# Shaping a minibinder against a VapC toxin

We start with a helical minibinder of 81 residues, which lays its third and fourth helices against a VapC family toxin from a type II toxin-antitoxin system.

The starting design: SEVDEGLKLFEDLKNDKDLEKKTAEELRTLLRRFRRKFLRRAKRLIREGGDSSKEVRKILELFRKLKNFFESRIEEKEKNA

The target: MLDASAVIAWLKDEPGAALVDLALEGVGRAVISTVNLAEVMSFAAQAGQQTEEIMGLLRETGLAFLPLSTTQARRIGDLRPLTASAGLSLGDRACLALGQELGAQVLTTDRVWADLELSGLMVKLLR

Backbone model:
Amino acid sequence: MLDASAVIAWLKDEPGAALVDLALEGVGRAVISTVNLAEVMSFAAQAGQQTEEIMGLLRETGLAFLPLSTTQARRIGDLRPLTASAGLSLGDRACLALGQELGAQVLTTDRVWADLELSGLMVKLLR
Amino acid sequence: SEVDEGLKLFEDLKNDKDLEKKTAEELRTLLRRFRRKFLRRAKRLIREGGDSSKEVRKILELFRKLKNFFESRIEEKEKNA
Repeated sequence: MLDASAVIAWLKDEPGAALVDLALEGVGRAVISTVNLAEVMSFAAQAGQQTEEIMGLLRETGLAFLPLSTTQARRIGDLRPLTASAGLSLGDRACLALGQELGAQVLTTDRVWADLELSGLMVKLLR
Repeated sequence: SEVDEGLKLFEDLKNDKDLEKKTAEELRTLLRRFRRKFLRRAKRLIREGGDSSKEVRKILELFRKLKNFFESRIEEKEKNA
């Protein structure tokens, strides 16, 4: 599964984009939380890019967009005291909550996530 | 143009007689390589901005045709194996 930083690195062809390609091409379907998708759309809009074009591109990759559930909303809350010292945003905790729910490996550029000792969390750094 | 280069790449691929000799796994490897080429072109067009919306849609349409072309041949190879 991908966080916003992983998708942005892929969109910009930055270091780690090849690892994102492998995840998108893999046997299991790669996923993103719609919270993190919104962060990608916000980044694109602020850069003057057309968000509808980026949505079309991401759909063609086969990336699945998973809506935020009420179970995930509670997990996001539970994660706040466990991640407070790391300074994780609401969007970061939404990504981790989905990763814990699915037992999925989370791809990110953020080194801080690799140091988290959270139950059921598997993190892969793109750099 | 990125679209013209994509069209040429796809047409060259359709006329490649060596594809009939390839295994399903070799075809999957080629699909991955061409997938990356087409998606990279789409990303460039989006970063250029401006009046690129038609080109982006065309490149993604070509990519969809590419996927269908490879997937049907892979299925044929696996059915006849």

In the middle of the interface, binder L39, I46 and L60 meet hydrophobic target residues, including W10, I54 and L57. Around them, the binder's arginines and lysines pair with target D13, E25 and E60.

Every structure and outcome here comes from computation, with nothing measured at the bench. Each trial mutates the best binder so far, the parent sequence, and only an improvement replaces it.

## 1. R36M

Binder R36, on helix 3, touches target D21 and forms a salt bridge with target E25. With methionine, the design is predicted to bind far more weakly. M36 reaches both acids but has no charge, so the lost salt bridge is the likely cost.

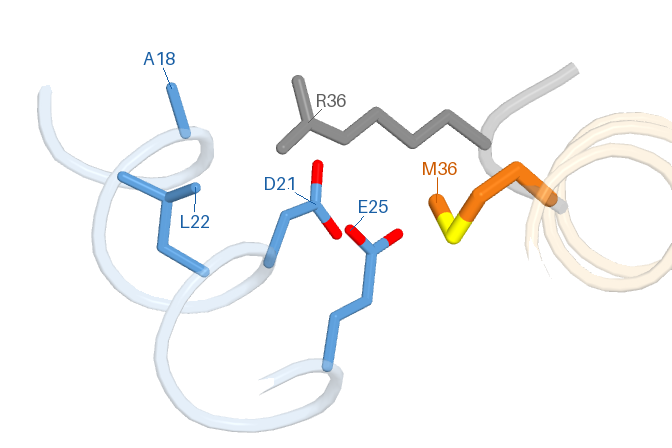
R36M near target D21 and E25, with the old side chain gray, the new one orange and target residues blue. In every panel, a dashed line is a polar contact in that particular model; a bond that most other predictions lack is treated as absent in the text.

## 2. K43R/S52A/R64E

Binder K43 engages target W10, L11 and D13, S52 grazes target E53, and R64 pairs with target E60. Predicted binding stays about the same. R43 keeps lysine's contacts and adds target L57, while binder positions 64 and 67 lose their salt bridges. Gains and losses may cancel.

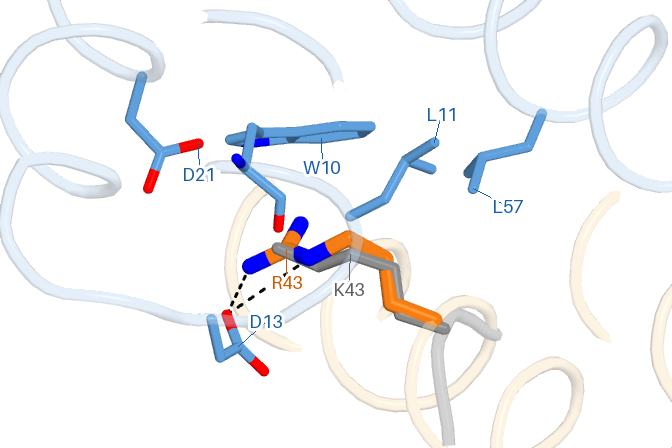
K43R beside target W10, L11, D13 and L57.

## 3. I46K

Binder I46, on helix 3, nestles among target Q49, E53, I54 and L57. Lysine is expected to reduce affinity sharply. No reliable pose emerges, so we can only suspect that this largely hydrophobic site resists burying a charge.

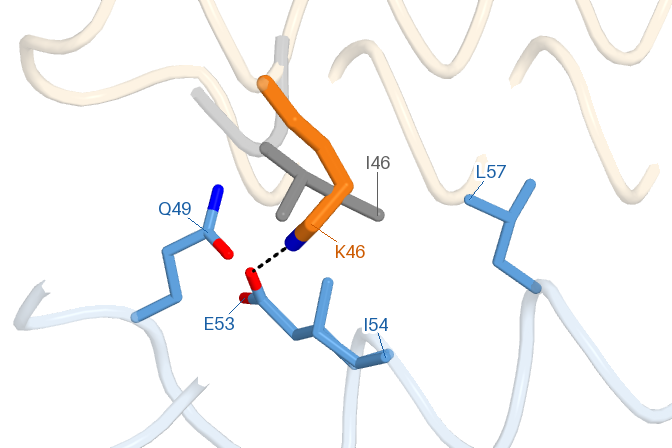
I46K with target Q49, E53, I54 and L57.

## 4. R47Y

Next door, binder R47 hydrogen-bonds to the backbone of target L11 and pairs with target D13. The tyrosine variant ranks lower. Y47 merely brushes target Q49, probably a poor exchange for those polar bonds.

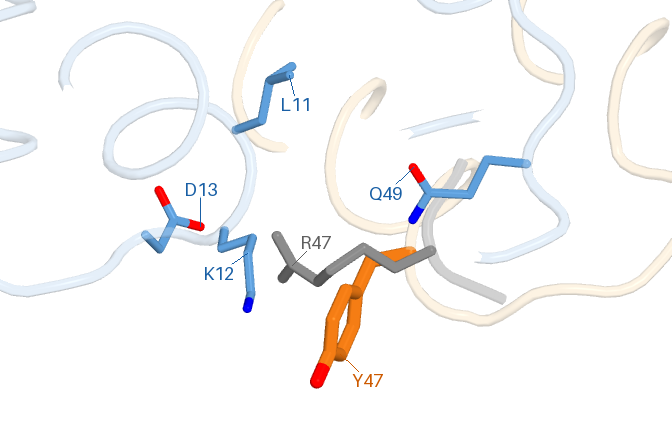
R47Y with target L11, D13 and Q49.

## 5. L60R

On helix 4, binder L60 rests against target L57 and E60. Arginine is predicted to diminish binding. R60 touches target G56 instead, and binder I46 also loses target L57, which suggests that covering this leucine matters.

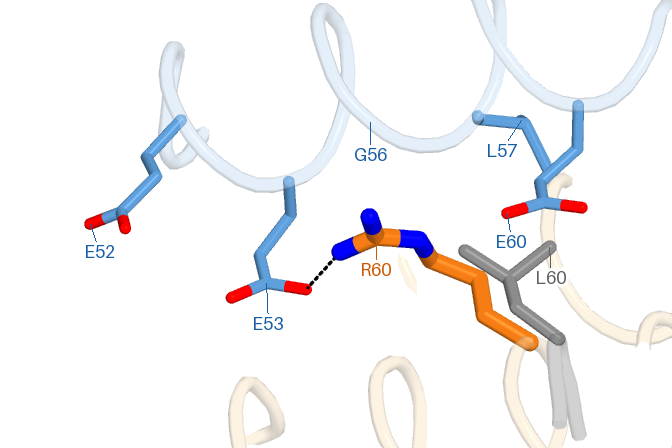
L60R near target G56, L57 and E60.

## 6. R40K/R64K/K67E

Binder R40 skims target D13, while R64 and K67 form salt bridges with target E60. Together, the mutations are expected to reduce affinity. Both bridges vanish, and binder E67 brings a like charge close to that glutamate. Repulsion may contribute, but trial 2 loses the same bridges with no net penalty, so the cause is uncertain.

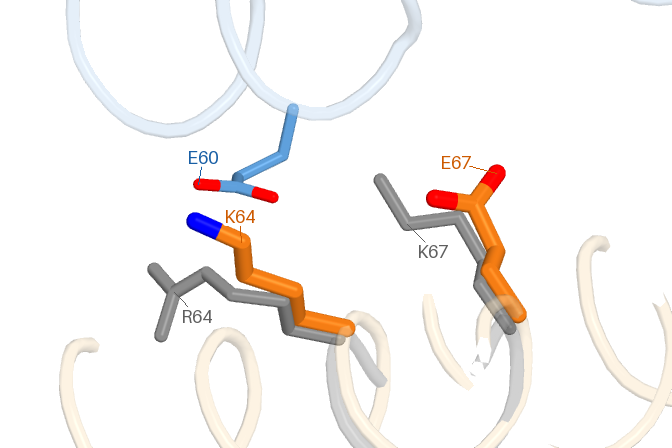
K67E and R64K beside target E60.

## 7. R36W/R47K/L60I

Binder R36 pairs with target E25, R47 holds target L11 and D13, and L60 lies against target L57 and E60. This combination ranks far lower. W36 spreads across target W10, L24, E25 and T61, K47 hardly reaches its partners, and I60 trades target E60 for G56. The lost salt bridges may outweigh the added packing, though we cannot blame one mutation.

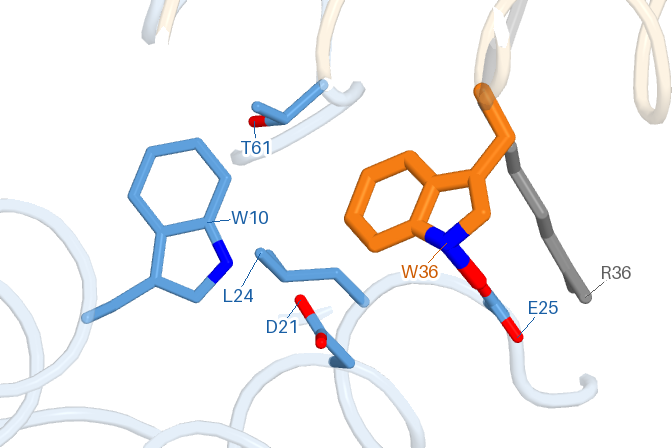
R36W near target W10, L24, E25 and T61, with the old binder laid onto the new pose.

## 8. L62I

Binder L62, on helix 4, has no lasting contact with the target. Isoleucine leaves predicted affinity essentially unchanged. It too stays off the interface, which probably explains the result.

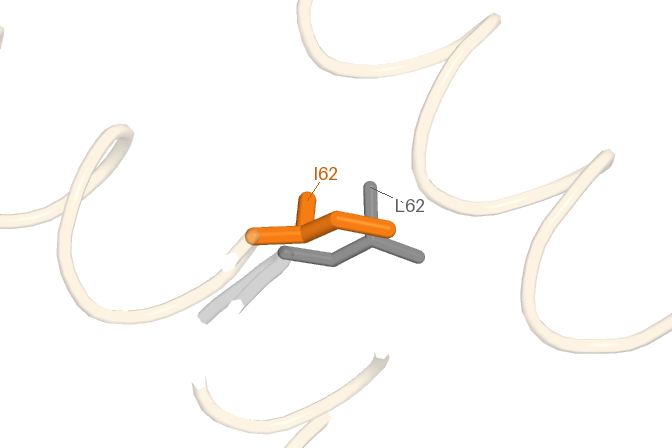
L62I, with no target residue close enough to draw.

## 9. L39I

Binder L39, on helix 3, leans on target W10. The isoleucine variant ranks level with the parent sequence. I39 meets the same tryptophan, apparently doing the same job at the same size.

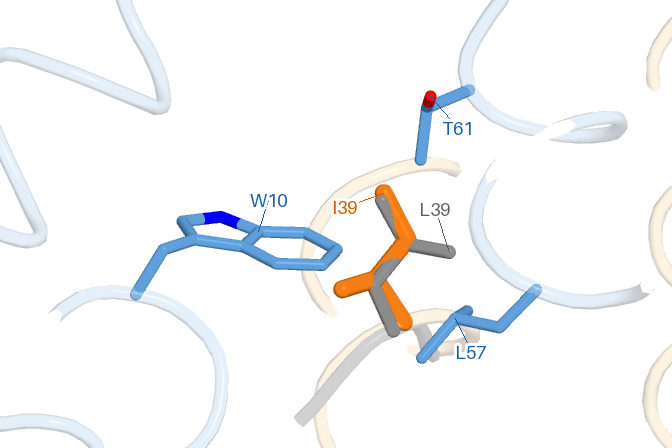
L39I with target W10, L57 and T61.

## 10. V56K

Binder V56, on helix 4, sits against target E53. With lysine, the design is predicted to bind more weakly. K56 gains a salt bridge to that glutamate, but binder S53 loses its backbone hydrogen bond to it, and binder I46 loses target Q49. The longer side chain may unsettle its neighbors.

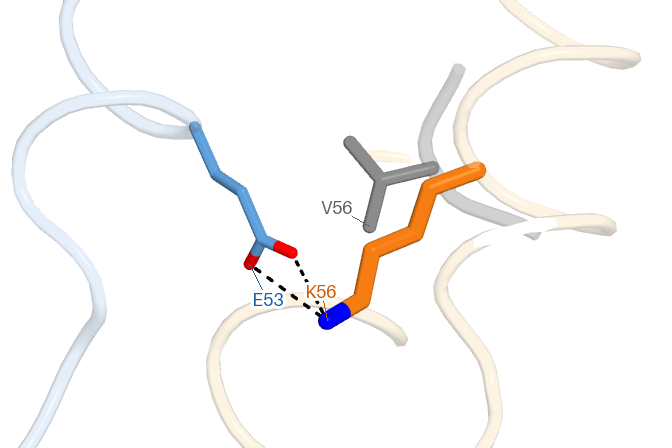
V56K beside target E53.

## 11. G50P

Binder G50 lies in the loop between helices 3 and 4, without a steady target partner. Proline is predicted to boost binding, and G50P joins the parent sequence. P50 touches target Q50 and may also stiffen the loop, since its ring restricts the backbone.

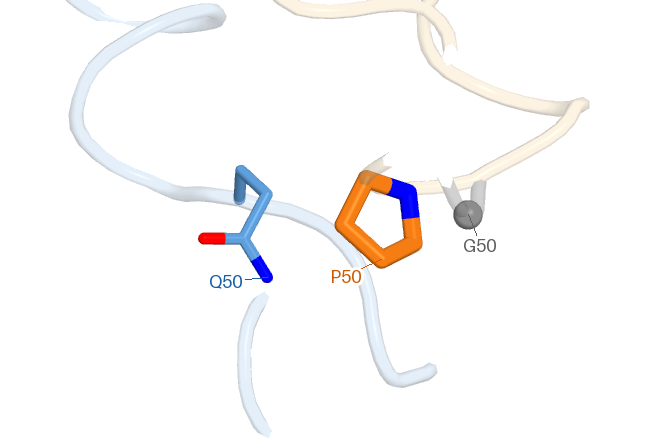
G50P beside target Q50.

## 12. R32Y/L39F/K67R

Binder R32 touches target E25, L39 touches target W10, and K67 bonds to the side chain and backbone of target E60. The variant is predicted to bind more tightly, so we carry all three mutations forward. Y32 keeps its partner and R67 keeps the salt bridge, while F39 spans target W10, L57, E60 and T61. That broader packing is a plausible reason, although no variant isolates it.

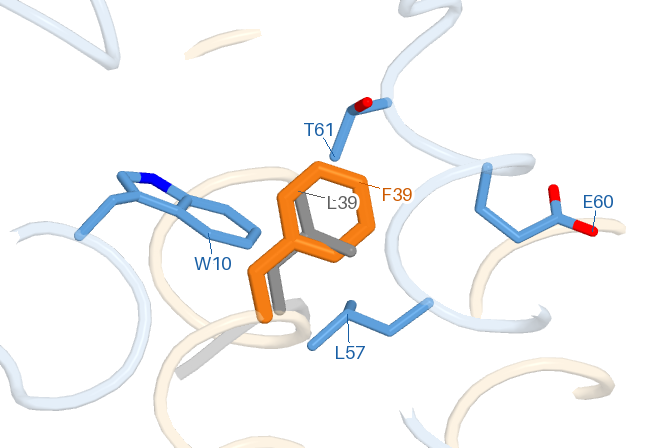
L39F with target W10, L57, E60 and T61.

## 13. K37Q

Binder K37 belongs to helix 3 but makes no persistent target contact. With glutamine, the ranking hardly moves. Neither do the contacts, so this charge seems dispensable for the interface.

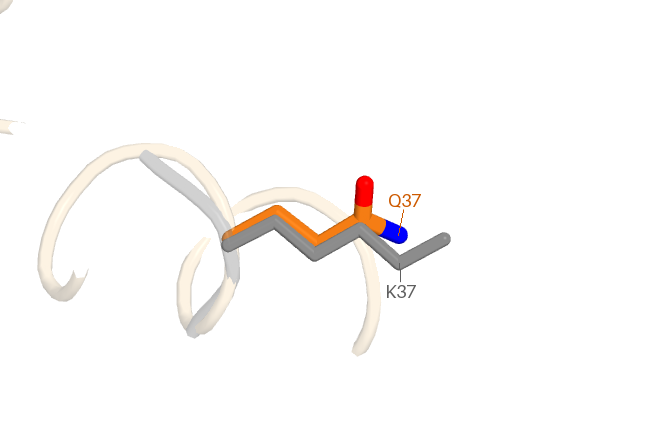
K37Q, with no target residue near enough to show.

## 14. R36E

In the current parent sequence, binder R36 forms salt bridges with target D21 and E25. Reversing its charge is expected to reduce affinity. E36 loses both bridges and sits near target D21. As with methionine, the likely problem is the missing positive charge.

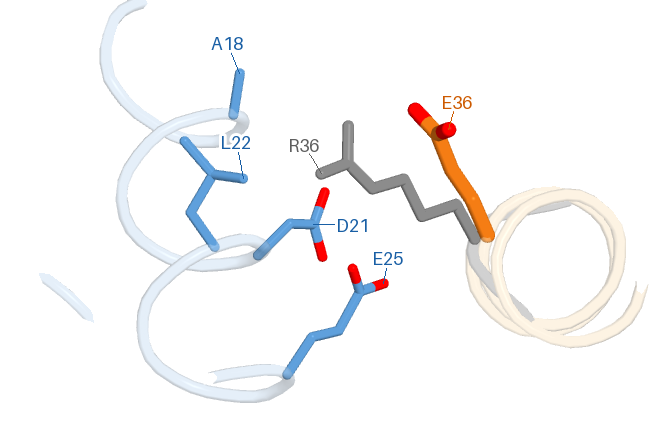
R36E near target D21 and E25.

## 15. F39M/R57M/R67F

Binder F39 covers target W10, L57, E60 and T61, R57 pairs with target E52 and E53, and R67 pairs with target E60. These mutations are predicted to diminish binding greatly. M39 retains only target W10 and L57, while M57 and F67 have no steady partners. Lost packing and lost charge pairs may both contribute.

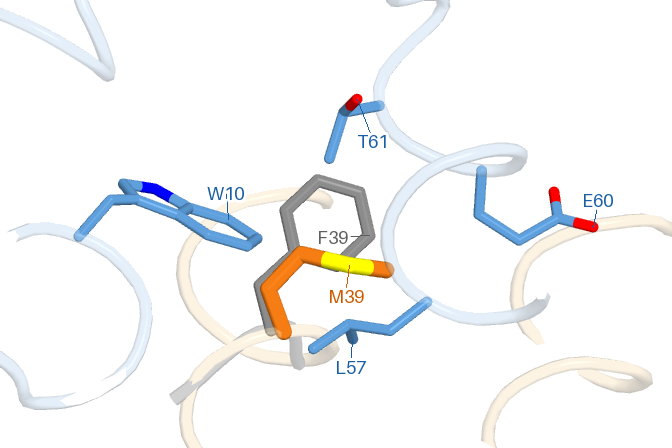
F39M with target W10, L57, E60 and T61.

## 16. I46N

We return to binder I46, amid target Q49, E53, I54 and L57. Asparagine ranks far lower. The binder cannot be placed with confidence, leaving no contacts to read. Since a neutral polar residue suffers as lysine does, the site probably needs hydrophobic bulk.

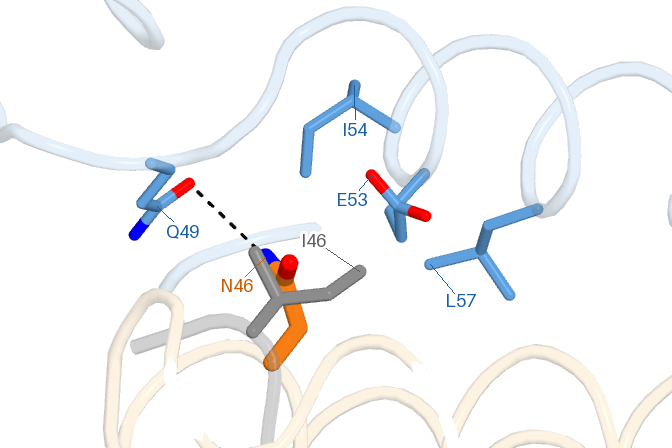
I46N with target Q49, E53, I54 and L57.

## 17. F39S/I46F/S53P

Binder F39 and I46 share the patch around target L57, and S53 touches target E53. This variant is predicted to bind far more weakly. Its pose is too uncertain to explain why. Serine might leave a gap, phenylalanine might crowd its site, or proline might disturb helix 4.

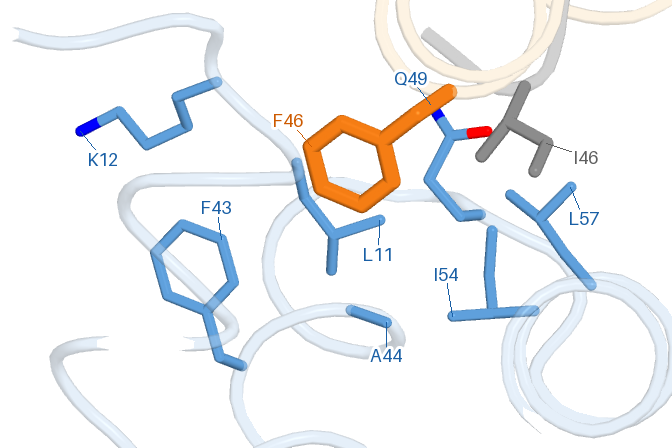
I46F with target L11, Q49, I54 and L57.

## 18. K43R

Now we change binder K43 alone, where it hydrogen-bonds to the backbone of target W10, touches target L11 and pairs with target D13. Expected affinity holds steady. R43 preserves these interactions and adds target L57, so either basic residue seems to serve.

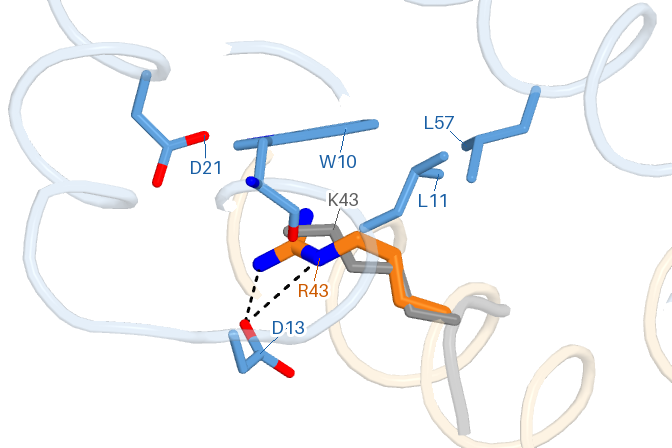
K43R near target W10, L11, D13 and L57.

## 19. R35Y

Binder R35, on helix 3, hydrogen-bonds to the backbones of target L24 and T61. Tyrosine is expected to reduce affinity substantially. Y35 finds no stable contact, probably because its rigid ring cannot reproduce arginine's reach and spread of hydrogen-bond donors.

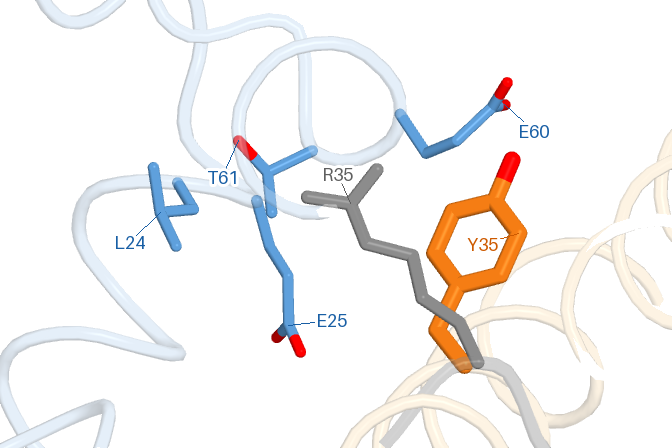
R35Y with target L24, E25, E60 and T61.

## The best design and what the target wants

The best design carries R32Y/L39F/G50P/K67R. Its modelled interface is confident, and it is predicted to bind far more tightly than the starting design.

Its sequence: SEVDEGLKLFEDLKNDKDLEKKTAEELRTLLYRFRRKFFRRAKRLIREGPDSSKEVRKILELFRKLRNFFESRIEEKEKNA

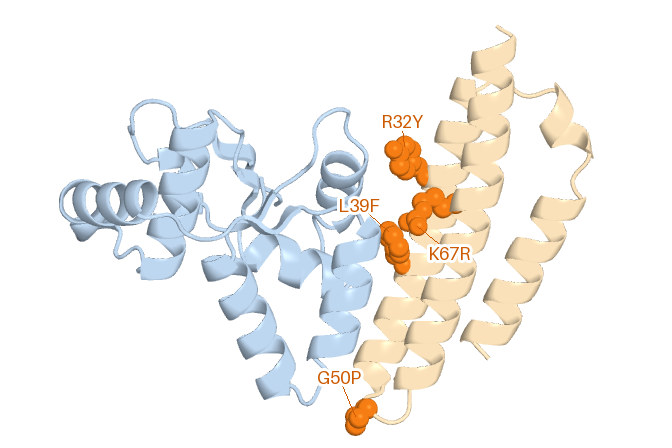
The final complex, with the target pale blue, the binder pale orange and side chains that differ from the start as orange spheres.

The predictions favor a hydrophobic center over target W10, I54 and L57. On the binder, that means isoleucine at 46, leucine at 60 and probably phenylalanine at 39, whose gain comes together with R32Y/K67R. They also favor proline at loop position 50, against target Q50.

Around that center, they favor arginine at binder 35 for bonds to the target backbone, at 36 for target D21 and E25, and at 47 for target L11 and D13. Either lysine or arginine suits binder 43. Positive charges at binder 57 and 67 may help too, though that evidence comes only from combined mutations.

The predictions argue against polar or charged residues at binder 46, arginine at 60, and giving up the arginines at 35, 36 or 47. They also prefer valine to lysine at binder 56: even on this acidic surface, a new salt bridge may not repay the contacts lost around it.